User: The target is a DUF4219 domain-containing protein from Acer, possibly just one domain of it.

Target sequence: MSGNGGNGGGHEGASSTRPPLLTGLNYSQWKGKMESYICQIHDRAWMAVEDGYDLPMMTPASGGEDVLKPKAQWNAQEFEASKWNRKAMHAIMCAMDENQYKLIQNTQIAKVAWDILQVAHEGTEVVKESKLQVLLNSI

Starting nanobody, numbered sequentially along the chain: EVQLVESGGGLVQAGGSLRLSCAASGSISSAQQVGWYRQAPGKQRVVVASINIDGIIVYSNSVKGRFTISRDNAKNTVYLQMNSLKPEDTAVYYCWLVSPLQRSYWGQGTQVTVSS

Co-folded model of the target and the binder:
């Protein structure tokens, strides 16, 4: 496709190759579109958002606290899980403006980012519905 | 690597207050995130409040104005002051920290029960 991917009235998510853009006012619609976008990348990327991701850990032979497993010792499944978390996190970071990015800029775990964005935006659509419902009830 | 121990939960009447504390065995000043999740029976664990390394605080809309998160970096302790408690605040509250290496650590949880 040679770059005429937009329809005349809007380019928002018209291209399936670009994630939706999170602003302060569109979280409910963004959330649904973002889930679809991440699933389109791969179901395992979405699983990283839903189920979370933890870096592999090991218990030292001497005992004591668990430590990070060196990457040289990771198995194929551990590398795959890391890859899907990175792809999910990248998709989320590309789907937001600078103000939203500041909420999550230091986390690299897709589920953490997702949960923080949800709590920061929770109720935006609820507030809109409640305001509309009050107006309707007062007619 | 980092152990988190919660305290301060319990049974309280609606409208009451509780203060949760979470003692960390390591530094919280370098953490990418510190905060609190809660899990009501049969529900998913969700964020209640968090502080990121830049000091940006977020609250669930359901607790804004009623709960206050704070920390004392010198004591490696995170707090959740919970005022005007409602029965829907009933849950297990988990202290949570994300290390500089992006590893999540969780406390064992403390039960908060708000009776009407």
């Amino acid at each position: 496709m040679s770059g005429n991917g937009g329809n005349g009235g809007g380019h928002e998510g018209a291209s399936s190759t670009r994630p939706p853009l999170l602003t302060g006012l569109n979280y409910s619609q963004w959330k649904g579109k973002m889930e679809s976008y991440i699933c389109q990348i791969h179901d395992r990327a979405w699983m990283a958002v839903e189920d979370g991701y933890d870096l592999p850990m090991m218990t030292p032979a001497s005992g004591g606290e668990d430590v990070l497993k060196p990457k040289a010792q990771w198995n194929a499944q551990e590398f795959e899980a890391s890859k899907w978390n990175r792809k999910a996190m990248h998709a989320i970071m590309c789907a937001m403006d600078e103000n939203q990015y500041k909420l999550i800029q230091n986390t690299q775990i897709a589920k953490v980012a997702w949960d923080i964005l949800q709590v920061a935006h929770e109720g935006t659509e609820v507030v809109k519905e409640s305001k509309l419902q009050v107006l309707l009830n007062s007619i | 690597e980092v152990q988190l121990v919660e305290s301060g939960g319990g049974l309280v009447q609606a409208g009451g207050s509780l203060r949760l504390s979470c003692a960390a065995s390591g530094s919280i000043s370098s953490a990418q995130q510190v905060g609190w999740y809660r899990q009501a029976p049969g529900k998913q664990r969700v964020v209640v409040a968090s502080i990121n390394i830049d000091g940006i605080i977020v609250y669930s809309n359901s607790v804004k104005g009623r709960f206050t998160i704070s920390r004392d970096n010198a004591k490696n302790t995170v707090y959740l002051q919970m005022n005007s408690l409602k029965p829907e605040d009933t849950a297990v509250y988990y202290c949570w920290l994300v290390s500089p290496l992006q590893r999540s650590y969780w406390g064992q949880g403390t039960q908060v029960t708000v009776s009407s």

Advisor: Every structure and every change in binding described here is a computational prediction, not a measurement.

User: What does Q32R+V58I do in the first trial?

Advisor: Q32R+V58I is disfavored by the calculation. In CDR1, R32 only grazes target N106, where Q32 packed. In CDR2, I58 keeps target V119 and A120 but trades I116 for V126. The binder shifts, gaining backbone hydrogen bonds around target V127 to E129 and losing its hold on target K102. The starting design remains the template.

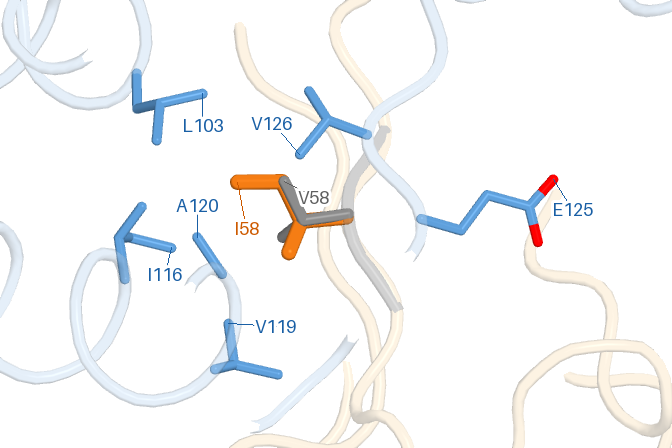
V58I near target I116, V119 and V126, with the old binder overlaid on the new pose; old side chains are gray, new ones orange and target residues blue. Throughout, dashed lines are the polar contacts of just the one model drawn; only those that persist from model to model count as bonds in the text.

User: What about D54G+L101F+R103L+S104D?

Advisor: D54G+L101F+R103L+S104D is expected to reduce affinity sharply. No reliable pose emerges. In the template, binder D54 hydrogen-bonds to target Q105, while CDR3's L101 and R103 rest against target L68 and M57. Disturbing both loops may be too much.

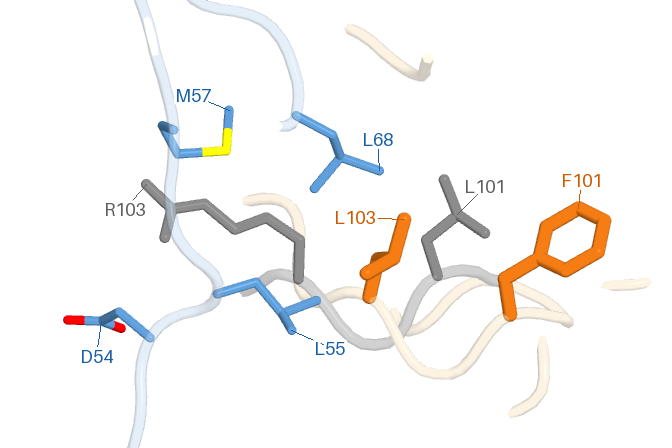
R103L and L101F beside target M57 and L68.

User: And Q33W+L101V?

Advisor: The calculation favors Q33W+L101V, which becomes the template. Binder Q33 only brushed the target, whereas W33 hydrogen-bonds to target T107 and packs against I116. An indole offers both an NH donor and a broad nonpolar face, plausibly outweighing the lost contacts from binder Q32 and N52. V101 retains target L68, and neither substitution is tested alone.

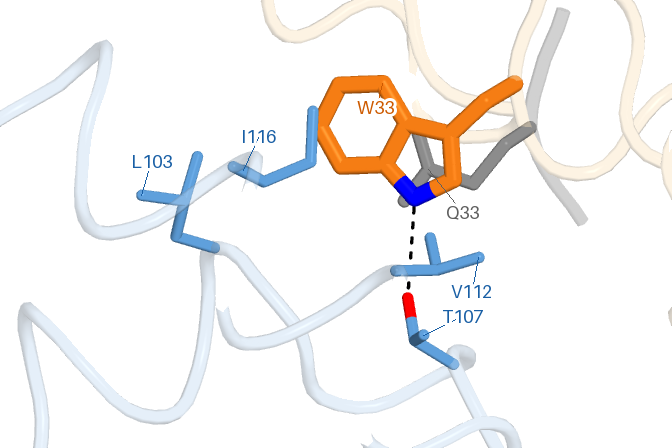
Q33W among target L103, T107, V112 and I116.

User: How does N52S+I53Y fare in CDR2?

Advisor: N52S+I53Y is strongly disfavored by the calculation. The template's N52 hydrogen-bonds to the backbone of target L103, and its I53 lies against target N106. The variant has no dependable pose; serine may be too short, or tyrosine too bulky.

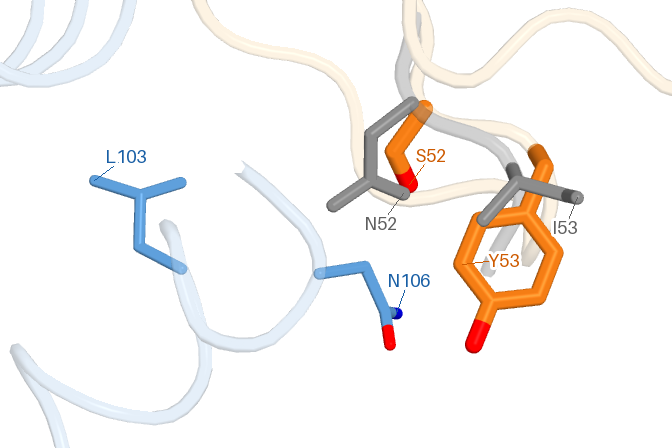
I53Y and N52S near target L103 and N106, overlaid on the template's pose.

User: What happens with S50A+I57M+Y59M+R103Q?

Advisor: S50A+I57M+Y59M+R103Q is expected to enhance affinity, and all four carry forward. The contacts do not explain why. Binder positions 50 and 59 still skim target I116 and V119, and 57 has no stable partner. Binder Q103 exchanges arginine's packing on target M57 for glancing contact with target D54, L55 and M57.

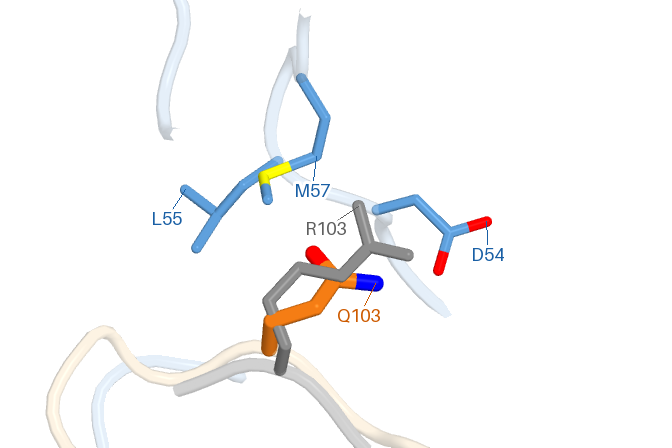
R103Q beside target D54, L55 and M57.

User: What about two tyrosines in CDR3, V98Y+Q102Y?

Advisor: The calculation disfavors V98Y+Q102Y. Where V98 hardly reached target V112, Y98 packs against target T107, I109 and V112 and hydrogen-bonds to the nearby backbone. But Y102 lacks glutamine's hydrogen bonds to the backbone of target N106 and Q108, and binder W33 loses its bond to target T107. The added bulk apparently cannot compensate.

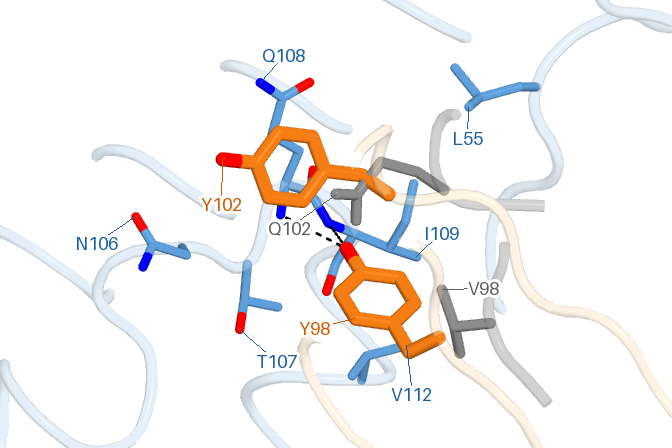
Q102Y and V98Y along target N106 to I109 and V112.

User: And A50S+D54G+M59Y+Q103K?

Advisor: A large drop in affinity is expected from A50S+D54G+M59Y+Q103K. Binder G54 gives up aspartate's light contact with target Q105 and N106, while K103 only grazes target D54. The restored S50 and Y59 stay marginal, and binder V58 slips off target I116. These small changes identify no single cause.

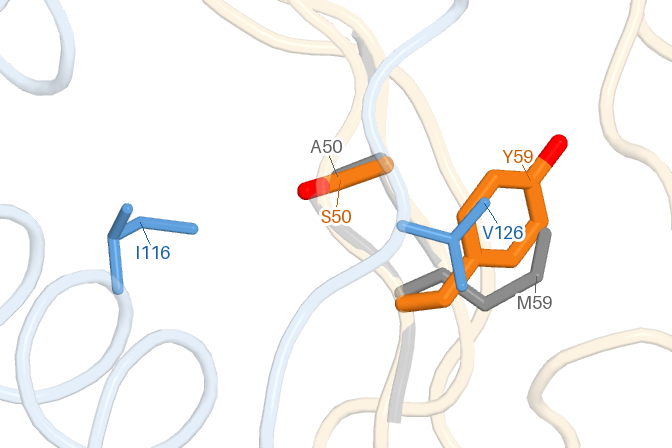
M59Y and A50S with target I116 and V126, the old binder overlaid on the new pose.

User: What does Q103R do alone?

Advisor: Q103R leaves predicted affinity about unchanged, so the template keeps glutamine. Arginine turns light contacts into packing on target D54 and M57 and a hydrogen bond to target L55's backbone. Binder E1, W96 and Q102 lose packing, which may cancel the gain.

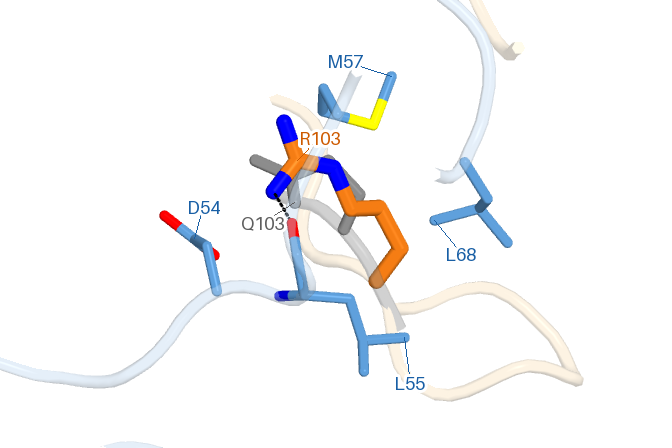
Q103R near target D54, L55, M57 and L68.

User: How about N52D+Y105V?

Advisor: N52D+Y105V is expected to reduce affinity. Binder position 52 goes from brushing target L103 to hydrogen-bonding with N106, while V105 loses tyrosine's faint contact with target M57. The pose moves, separating binder W96 from target I116 and binder Q102 from target T107. The new bond seems not to repay those losses.

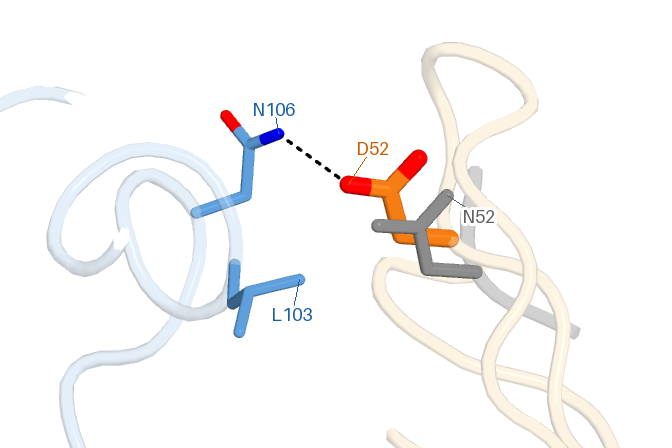
N52D beside target L103 and N106.

User: What comes of A50L+M59S?

Advisor: The calculation heavily disfavors A50L+M59S. Despite its size, L50 still only skims target I116, and S59, like methionine, makes only light contacts. Binder V58 and W96 both leave target I116, and W33 loses its bond to target T107. Leucine may crowd its neighbors, though serine could contribute.

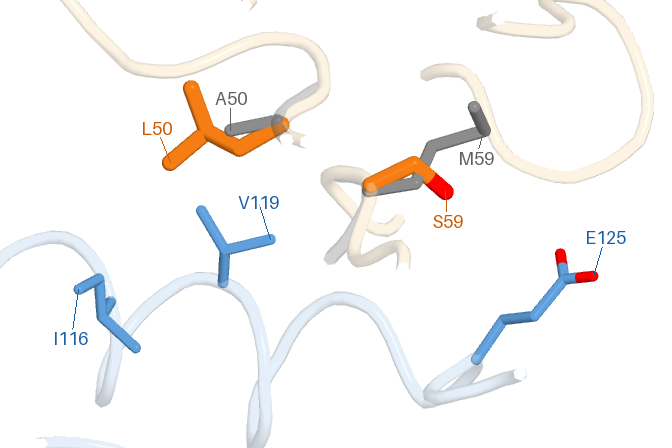
M59S and A50L near target I116, V119 and E125, the old binder overlaid on the new pose.

User: And Q32K alone?

Advisor: Q32K is favored by the calculation and joins the template. Lysine, like glutamine, hardly meets target N106, so the benefit looks indirect. In a shifted pose, binder Q103 hydrogen-bonds to target D54 and the backbone of target L55, although binder W96, V101 and Q102 shed some packing.

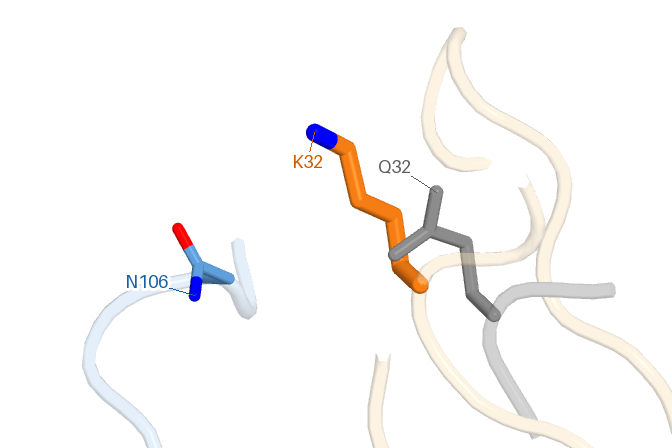
Q32K beside target N106.

User: What about D54H+I56P+V58L+S104G?

Advisor: D54H+I56P+V58L+S104G is expected to reduce affinity greatly. No trustworthy pose results. The template's D54 hydrogen-bonds to target Q105 and N106 and its V58 packs on target I116 and V119, while its I56 and S104 contribute little contact. Changing those anchors could be costly, and proline may distort CDR2.

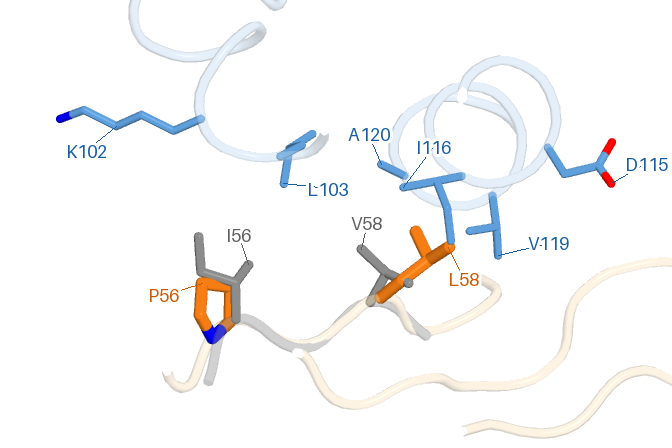
V58L and I56P near target K102, L103, I116 and V119, overlaid on the template's pose.

User: How does Q103Y+S104Y compare?

Advisor: Q103Y+S104Y is markedly disfavored by the calculation. Y103 packs against target L55 and M57, and Y104 firms up serine's light contact with target V112. However, glutamine's hydrogen bonds to target D54 and L55 disappear, as does binder W33's to target T107. Aromatic packing again seems a poor exchange for polar contacts.

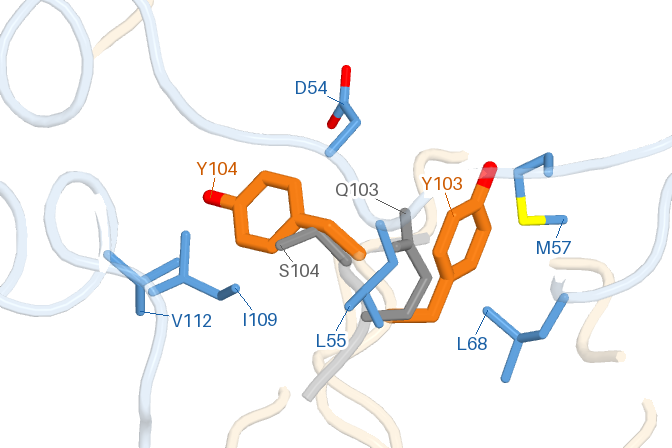
Q103Y and S104Y among target D54, L55, M57 and V112.

User: What does Q102L do?

Advisor: Q102L alone is expected to reduce affinity steeply. The binder has no convincing pose. Leucine is similar in size but cannot reproduce the amide's hydrogen bonds to the backbone of target N106 and Q108, suggesting that these bonds anchor CDR3.

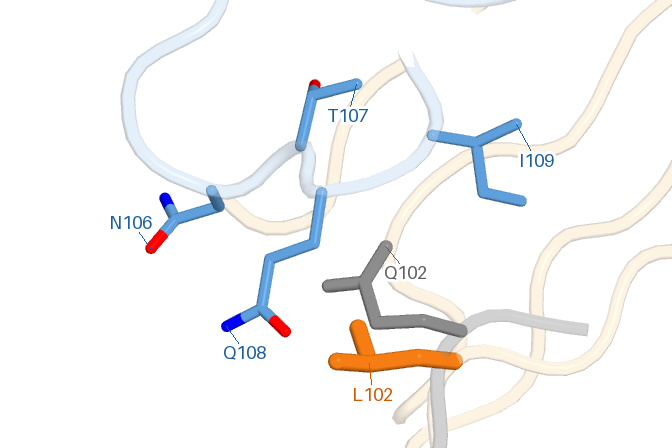
Q102L beside target N106 to I109, overlaid on the template's pose.

User: And I53L+D54S?

Advisor: The calculation disfavors I53L+D54S. Binder L53 loses isoleucine's packing on target N106, and S54 only brushes target Q105 and N106. Aspartate's longer reach and charged oxygens probably suit those two amides better. Binder W96 regains target I116, apparently without making up the difference.

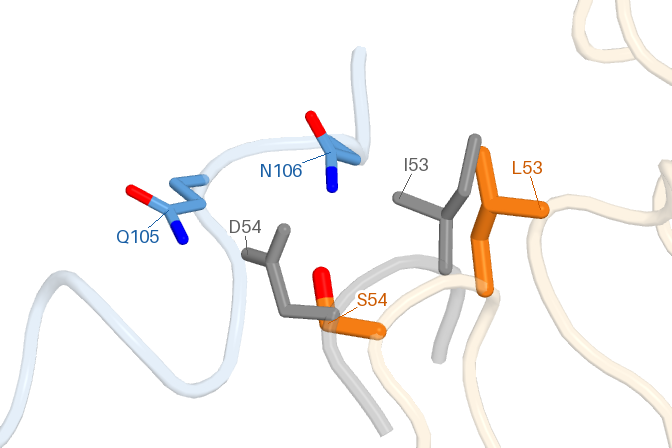
D54S and I53L beside target Q105 and N106.

User: What about W33F+A50G+I53V+D54S?

Advisor: W33F+A50G+I53V+D54S is expected to cause a major loss of affinity. Its pose is too uncertain to read. Phenylalanine lacks the NH that tryptophan offers target T107, and the other three shrink side chains facing target I116, N106 and Q105. Several supports probably weaken together.

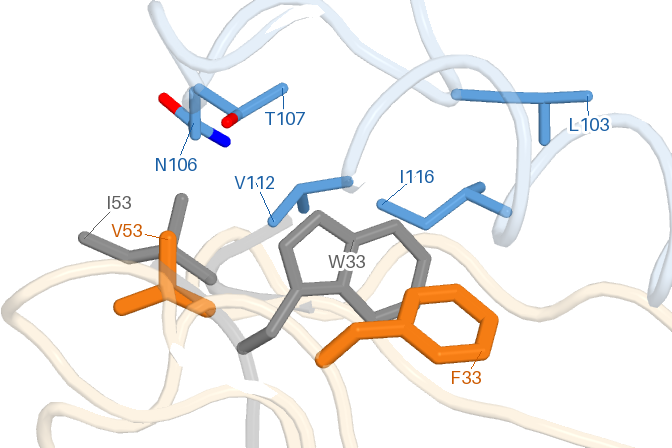
W33F and I53V near target N106, T107 and I116.

User: What does Q103R do now that the template carries K32?

Advisor: Here Q103R is disfavored by the calculation. Arginine keeps the bond to target L55's backbone and packs on target M57, but in a shifted pose it loses glutamine's hydrogen bond to target D54, despite its complementary charge. Glutamine lacked that bond in the earlier comparison, which may explain why the same substitution was neutral then.

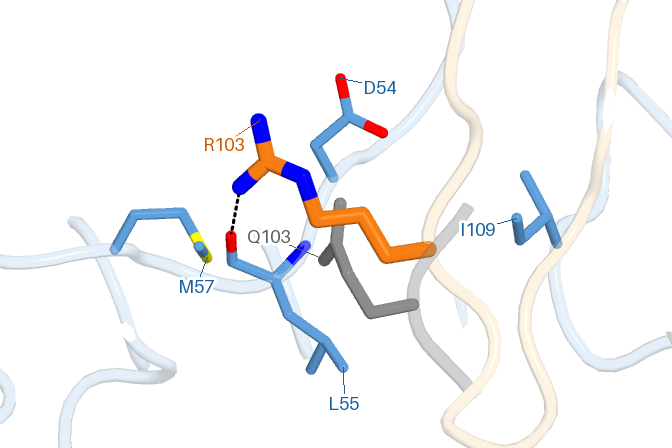
Q103R near target D54, L55, M57 and I109.

User: Which design is best overall, and what does this target want?

Advisor: The best carries Q32K+Q33W+S50A+I57M+Y59M+L101V+R103Q. It has a confidently modelled interface, and the calculation strongly favors it over the start.

Final sequence: EVQLVESGGGLVQAGGSLRLSCAASGSISSAKWVGWYRQAPGKQRVVVAAINIDGIMVMSNSVKGRFTISRDNAKNTVYLQMNSLKPEDTAVYYCWLVSPVQQSYWGQGTQVTVSS

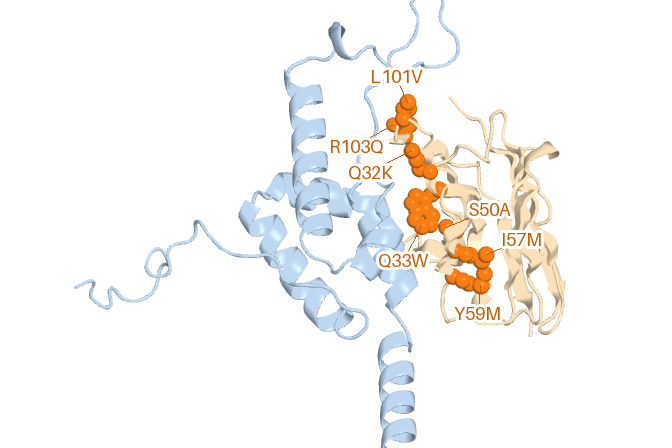
The final complex, with the target pale blue, the binder pale orange and side chains differing from the start as orange spheres.

The predictions favor hydrogen-bonding partners for the target loop from Q105 to Q108: binder Q102 for its backbone, binder W33 for T107 and binder D54 for Q105 and N106, with binder I53 packing alongside. Of these, only Q102 is probed by a lone substitution.

The target helix bearing V112, I116 and V119 takes nonpolar packing from binder W33, V47, V58 and W96, while binder Y37 hydrogen-bonds to target D115. Binder Q103 supplies an amide for target D54 and L55, helped indirectly, it seems, by binder K32. The favored background also has a small alanine at binder position 50.

The predictions argue against leucine at binder position 102, against combinations that replace binder D54, and against CDR3 tyrosines that add packing at the expense of hydrogen bonds.